Side-chain replacements in a minibinder against ribosomal protein bL21

A lysine stands out on one strand of bacterial large ribosomal subunit protein bL21, placing a positive charge beside a patch of isoleucines and leucines. A 79-residue minibinder is modelled with two helices across this site. All structures and effects described here come from computation, and none has been measured.

The target sequence is MTQIAIVKTGGKQYKVKVGDKIKVEKLASEVGKTVMLDTLLIADGQTADLELGKPSLGEKVTAKILAQDKADKIKVIKYKNKTRYKRTIGHRQPFTQLEITKIA

The starting binder is DAELRAMGADLAETIPLVREVAGDVTRMLGRMYRRKVRSGELTPAEARREFDRLVRRMYRKIAPWRREEVGDFLALAAQ

Structure prediction before any mutation:
């Protein structure tokens, strides 16, 4: 059985299937817990049946939290006047890694 | 206003994803019906007819998500 969904979290949208791993804006739940994701569309790859949200189907996709982490630091190096200006800025964006475990 | 612009931005992100899903489903159907012809479950004519029926039905359901319709919506929201 092959279902595909479009989910929305953290202001962003993702095309997912069961088993996919995605990185999303940080969620509060602990690693190992499950969460439900707001679902905009579900499609069946064998029947071509579509369920379309108006704008949402509600929380129809289940995911397991795999990690709560921060992205690697991004160094911003600026050279001013070509010689001596160097500034390192550490920035780490929080994210949650999810595994999609169930659609519908 | 800002609410309509926000809705337009969400639709702009959603439309490419919906088109990707439709493409994925179409490819899955193609593989499925080719298998059914190889196995003898369907003739090539029967498989083509069913494939076309399902693909047309799917695209009819997603017609509101087409780029052209979103463009019309965004133009109206800008007035």
């Amino acid at each position: 059985m092959t279902q595909i969904a479009i989910v929305k979290t953290g202001g962003k949208q993702y095309k997912v299937k069961v088993g996919d791993k995605i990185k999303v804006e940080k969620l509060a739940s602990e690693v190992g817990k499950t969460v439900m994701l707001d679902t905009l569309l579900i499609a069946d790859g064998q029947t071509a049946d579509l369920e379309l949200g108006k704008p949402s189907l509600g929380e129809k996709v289940t995911a397991k939290i795999l990690a709560q982490d921060k992205a690697d630091k991004i160094k911003v190096i600026k050279y001013k006047n070509k010689t001596r200006y160097k500034r390192t800025i550490g920035h780490r964006q929080p994210f949650t890694q999810l595994e999609i475990t169930k659609i519908a | 206003d800002a609410e309509l612009r926000a809705m337009g931005a969400d639709l702009a992100e959603t439309i490419p994803l919906v088109r990707e899903v439709a493409g994925d489903v179409t490819r899955m159907l193609g593989r499925m019906y080719r298998r059914k012809v190889r196995s003898g479950e369907l003739t090539p004519a029967e498989a083509r007819r069913e494939f076309d029926r399902l693909v047309r039905r799917m695209y009819r359901k997603i017609a509101p998500w087409r780029r052209e319709e979103v463009g019309d919506f965004l133009a109206l929201a800008a007035q």

From helix 1, binder Leu17, Val18 and Val21 cover the patch formed by target Ile4, Ile6 and Leu41, while binder Glu20 and Asp24 pair with that lysine, Lys15. Helix 2 follows the target from Thr47 to Leu52. Each variant is compared with the template, the best design so far, which changes only when a variant improves on it.

Asp10Leu, in helix 1, is expected to make little difference. The aspartate has no steady partner, whereas leucine rests against target Lys8 and its backbone hydrogen bonds to Gln13. The added contacts bring no evident advantage.

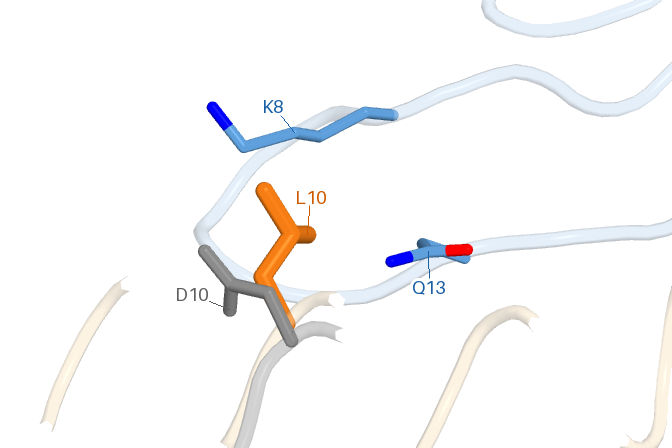
Asp10Leu beside target Lys8 and Gln13, with the old side chain in gray, the new one in orange and target residues in blue. Dashes in these pictures mark polar contacts in a single prediction; the discussion ignores those that don't recur across predictions.

Together, Thr14His, Glu20Ser and Met58Trp are expected to hurt. His14 touches target Gln13 without the threonine's hydrogen bond, and Ser20 trades the salt bridge to Lys15 for a hydrogen bond. Trp58 reaches target Ala43, while binder Leu54 takes over from Val25 against target Ala48. The bulky ring may disturb the packing between the helices, but its effect cannot be separated from the others.

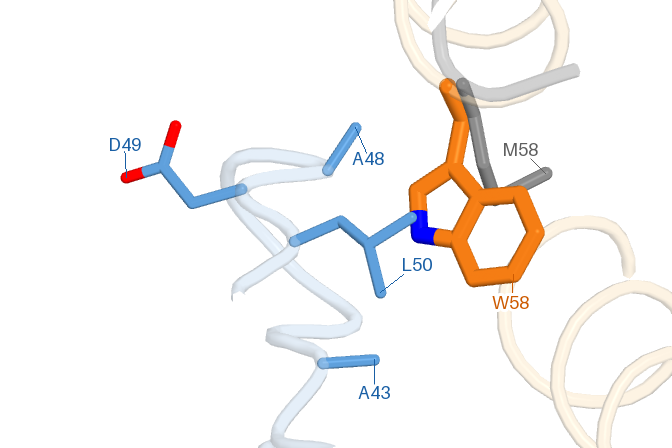
Met58Trp with target Ala43, Ala48, Asp49 and Leu50.

Val21Asp is expected to hurt badly. The valine sits in the middle of helix 1 against target Ile4, Ile6 and Lys15, and with aspartate the binder can no longer be placed reliably. The likely cause is the cost of burying a carboxylate among hydrocarbon side chains, even with a lysine nearby.

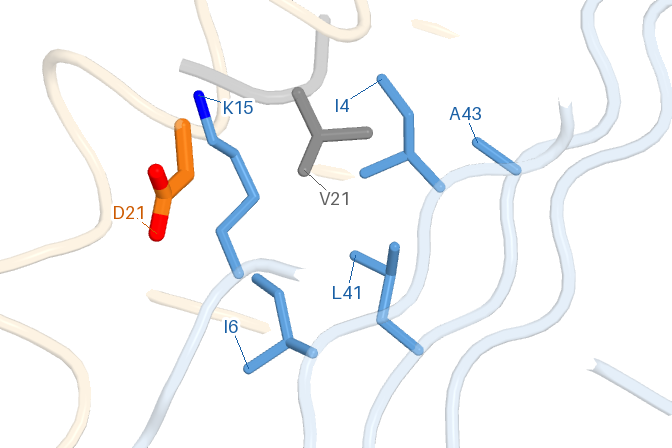
Val21Asp among target Ile4, Ile6, Lys15, Leu41 and Ala43.

Farther along that helix, Leu29Glu is expected to hurt. Leucine lies against Gln46 in a target loop, which glutamate only grazes. Binder Met28, Met58 and Trp65 also lose their respective contacts with target Ile4, Ala48 and Leu52, suggesting that a charge here unsettles both helices.

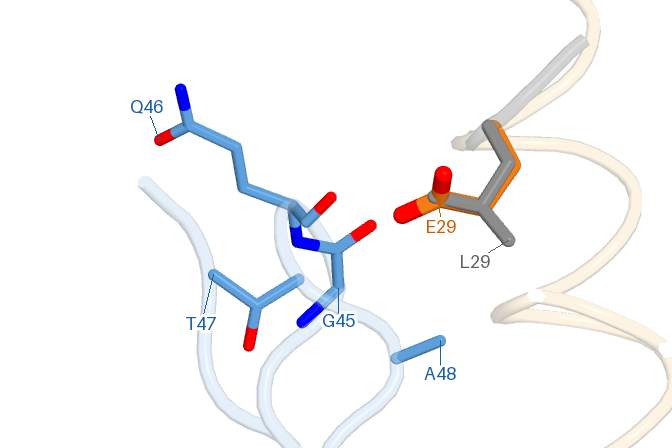
Leu29Glu beside the target stretch from Gly45 to Ala48.

The combination of Glu20Gln, Leu29Ile and Met58Gln is expected to hurt a great deal. Neutral Gln20 gives up the salt bridge to target Lys15, Ile29 meets Ala48 instead of Gln46, and Gln58 keeps Leu50 but leaves Ala48. Binder Lys61 also loses its hydrogen bond to the target Leu50 backbone. An amide may suit the nonpolar surroundings of position 58 poorly, though any of the replacements could contribute.

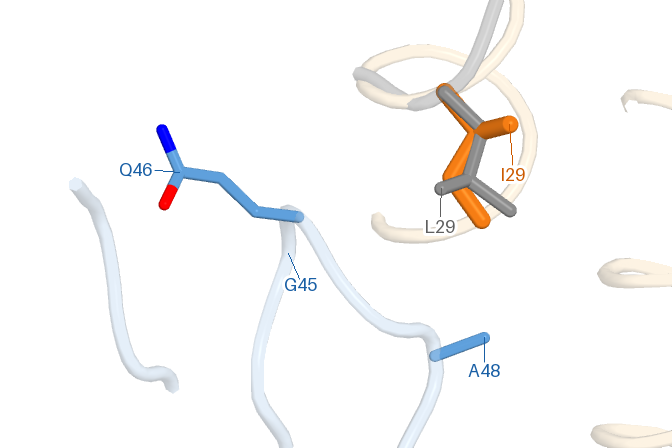
Leu29Ile with target Gly45, Gln46 and Ala48.

Thr43Ser is expected to be neutral. This position lies in the loop joining the binder's helices, where neither side chain has a lasting contact with the target.

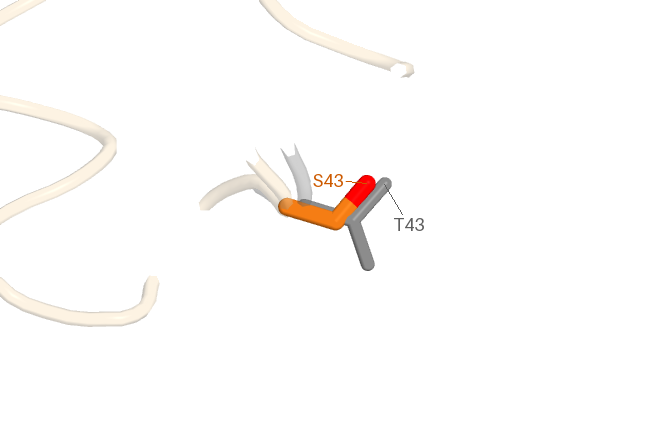
Thr43Ser, with no target residue near enough to draw.

A variant carrying Asp10Gln, Met28Thr and Met32Tyr is expected to hurt. Gln10 gains hydrogen bonds to target Lys8 and, through its backbone, Gln13. However, the shorter Thr28 keeps Gly45 without reaching Ile4, and Tyr32 leaves Gln46. On helix 2, Met58 parts from target Ala48 and Lys61 loses its backbone partner. The losses around the target loop plausibly outweigh the gains.

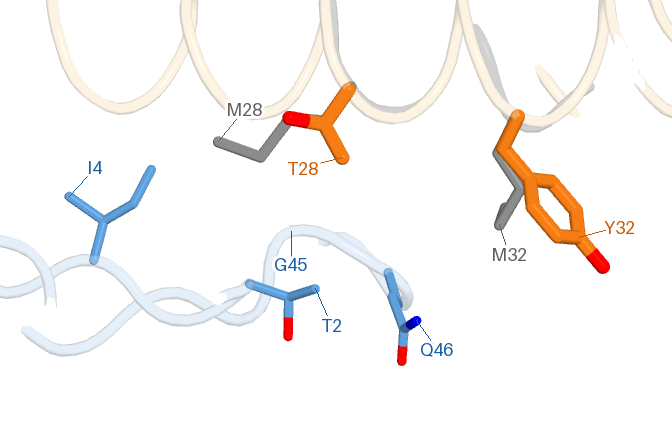
Met28Thr and Met32Tyr with target Thr2, Ile4, Gly45 and Gln46.

Leu17Met, Glu20Tyr and Leu54Ala are jointly expected to hurt severely. Met17 retains target Ile6 and Gln13 and extends to Tyr14 and Lys15, and binder Val21 picks up target Leu41. Tyr20, though, only brushes the lysine that glutamate paired with, while position 54 is marginal to the interface before and after. The lost charge pair or altered packing within the binder might be responsible, but neither is isolated.

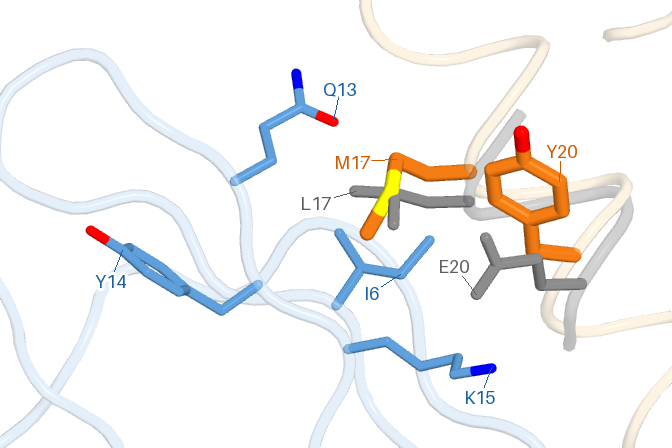
Leu17Met and Glu20Tyr against target Ile6, Gln13, Tyr14 and Lys15.

On its own, Leu29Asn is expected to hurt. Asparagine exchanges the packing against target Gln46 for a hydrogen bond to the Gly45 backbone. Binder Asp24 and Met28 come away from target Ile4, and Lys61 loses its hydrogen bond. As with glutamate, a polar group seems a poor substitute for the leucine's fit against this loop.

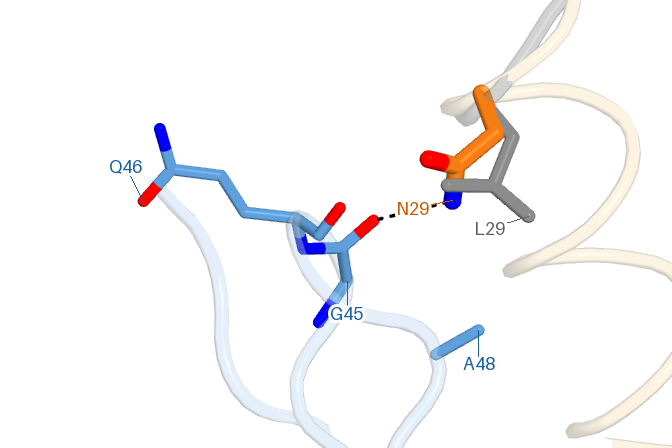
Leu29Asn near target Gly45, Gln46 and Ala48.

Combining Asp24Glu, Met28Ser and Arg57Asn is expected to hurt. The longer Glu24 forms salt bridges to target Lys17 as well as Lys15, and Ser28 hydrogen bonds to the Gly45 backbone but misses Ile4. Asn57 keeps neither the arginine's salt bridge to target Asp49 nor its hydrogen bond to the Thr47 backbone, and binder Lys61 again loses its hydrogen bond. Looser anchoring of helix 2 is a reasonable, unproven explanation.

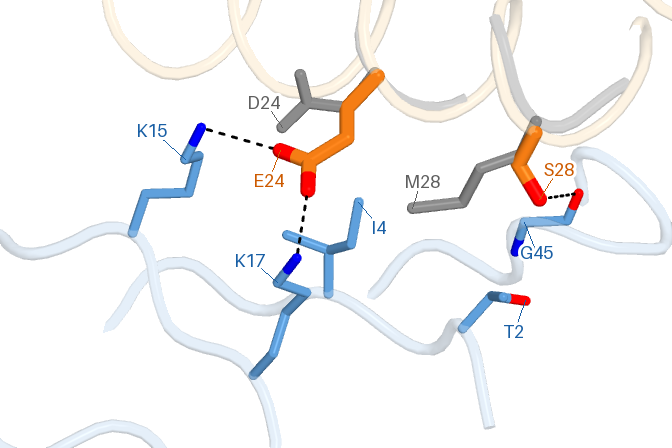
Asp24Glu and Met28Ser with target Thr2, Ile4, Lys15, Lys17 and Gly45.

Pro16Arg is expected to help, and this variant becomes the template. Neither residue engages the target steadily. Elsewhere, binder Asp10 gains a hydrogen bond to target Gln13, and Lys61 stops packing against target Leu50. The benefit is probably indirect: proline lacks the amide hydrogen that a helix needs, so replacing it may let helix 1 sit more regularly against the strand.

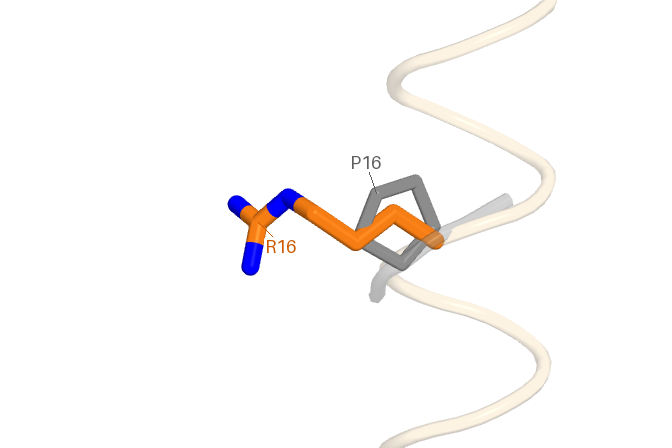
Pro16Arg, with no target residue within drawing range.

The set Glu20Ser, Met28Glu and Asp72Ala is expected to help, and all three join Arg16 in the template. Ser20 hydrogen bonds to target Lys15 in place of the salt bridge, Glu28 keeps Gly45 but not Ile4, and position 72 stays off the interface. The gains appear elsewhere, as binder Val18 meets target Leu52, Ile62 meets Leu50, and Glu68 pairs with Lys54. This suggests a small reseating of the binder. No single replacement can take the credit, and Glu20Ser was also part of an earlier, poorer variant.

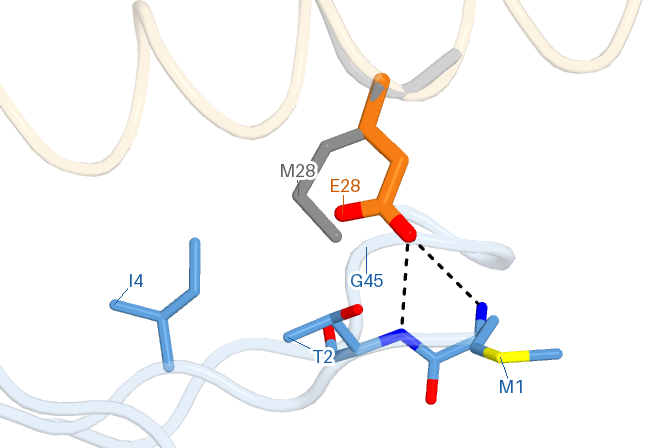
Met28Glu with target Met1, Thr2, Ile4 and Gly45.

With Asp10Met, Leu54Lys and Lys61Arg, no real change is expected. In this template Asp10 has a salt bridge to target Lys8 and a side-chain hydrogen bond to Gln13, which methionine exchanges for packing against Lys8, Gly11 and Gln13. Lys54 leans on target Thr47, and Arg61 hydrogen bonds to the Leu50 backbone. Gains and losses may cancel, and the template stays.

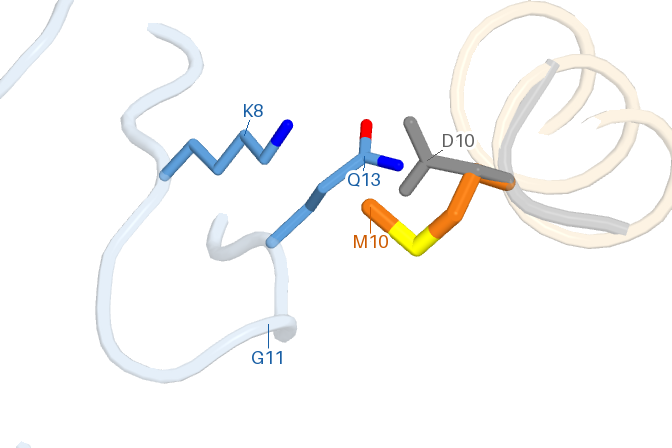
Asp10Met beside target Lys8, Gly11 and Gln13.

Lys36Met, Ser39Arg and Gly71Gln together are expected neither to help nor to hurt. The first two lie late in helix 1 and the third in helix 2, all without steady target contacts before or after. Binder Trp65 gains a contact with target Lys54, to no apparent effect.

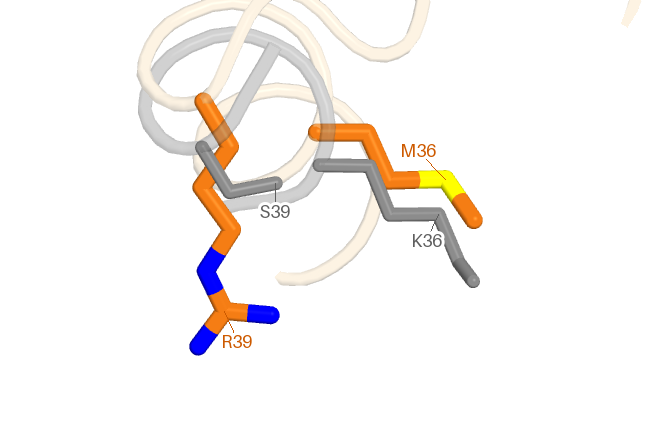
Lys36Met and Ser39Arg, with no target residue close enough to show.

Val18Ile is expected to leave things much as they are. Both side chains rest on target Leu41 and Leu52, so this hydrophobic spot appears to accept an extra carbon without rewarding it. The template keeps valine.

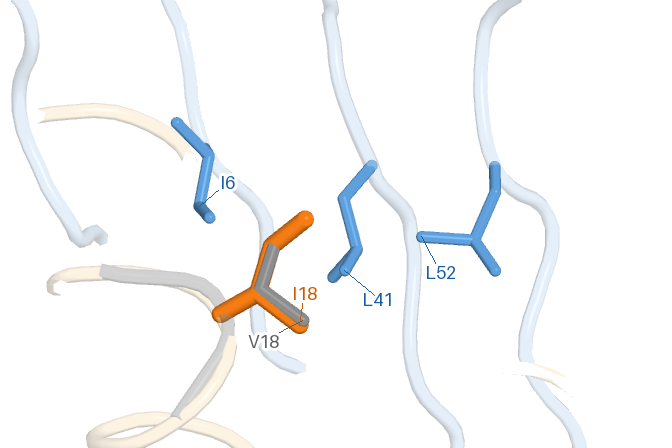
Val18Ile among target Ile6, Leu41 and Leu52.

Made together, Met32Ser, Trp65Ile and Glu69Gln are expected to hurt greatly. Ser32 scarcely reaches target Gln46, and Gln69 loses what was only a glancing contact. Ile65 still touches target Leu52 but has no indole NH to donate to the Gly53 backbone. Binder Val18 and Met58 also come off target Leu52 and Leu50, respectively. The tryptophan may organize this hydrophobic cluster, although shortening Met32 could matter too.

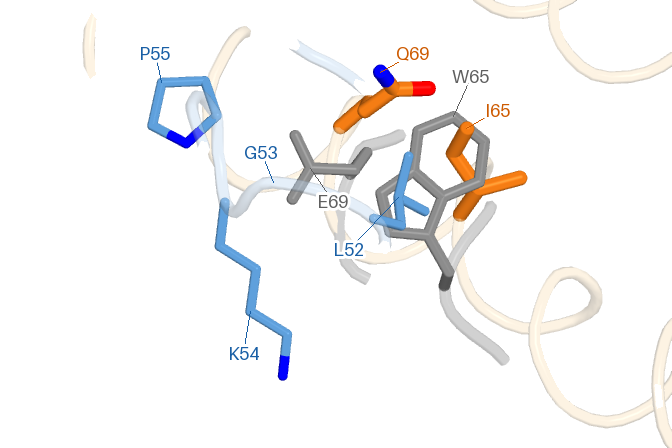
Trp65Ile and Glu69Gln with target Leu52, Gly53, Lys54 and Pro55.

The best design overall carries Pro16Arg, Glu20Ser, Met28Glu and Asp72Ala. It is predicted to bind far better than the starting binder, and its interface is modelled with confidence.

Its sequence is DAELRAMGADLAETIRLVRSVAGDVTRELGRMYRRKVRSGELTPAEARREFDRLVRRMYRKIAPWRREEVGAFLALAAQ

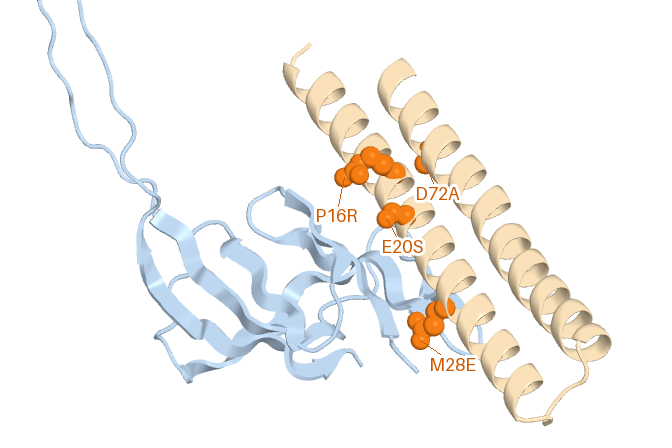
The whole final complex, with the target in pale blue, the binder in pale orange and the side chains that differ from the start as orange spheres.

The predictions favor a hydrophobic binder face, with Leu17, valine or isoleucine at 18, and Val21 over target Ile4, Ile6 and Leu41, and with Met58, Ile62 and Trp65 along target Ala48, Leu50 and Leu52. Binder Val25, Leu29 and Met32 extend it against the loop around target Gly45 and Gln46. Polar partners line the rim: binder Asp10 and Thr14 for the Lys8 and Gln13 region, Ser20 and Asp24 for Lys15, Arg57 for Asp49, and Glu68 for Lys54.

Single replacements argue most clearly against aspartate at binder position 21, polar side chains at 29 and proline at 16 within helix 1. The case for keeping Met32, Arg57, Met58 and Trp65 is softer, since it rests on combined changes. Position 10 is tolerant, and extra rim contacts alone earn little. Above all, the predictions favor an uninterrupted first helix that holds well-fitting nonpolar side chains against the target's strands and the adjoining loop.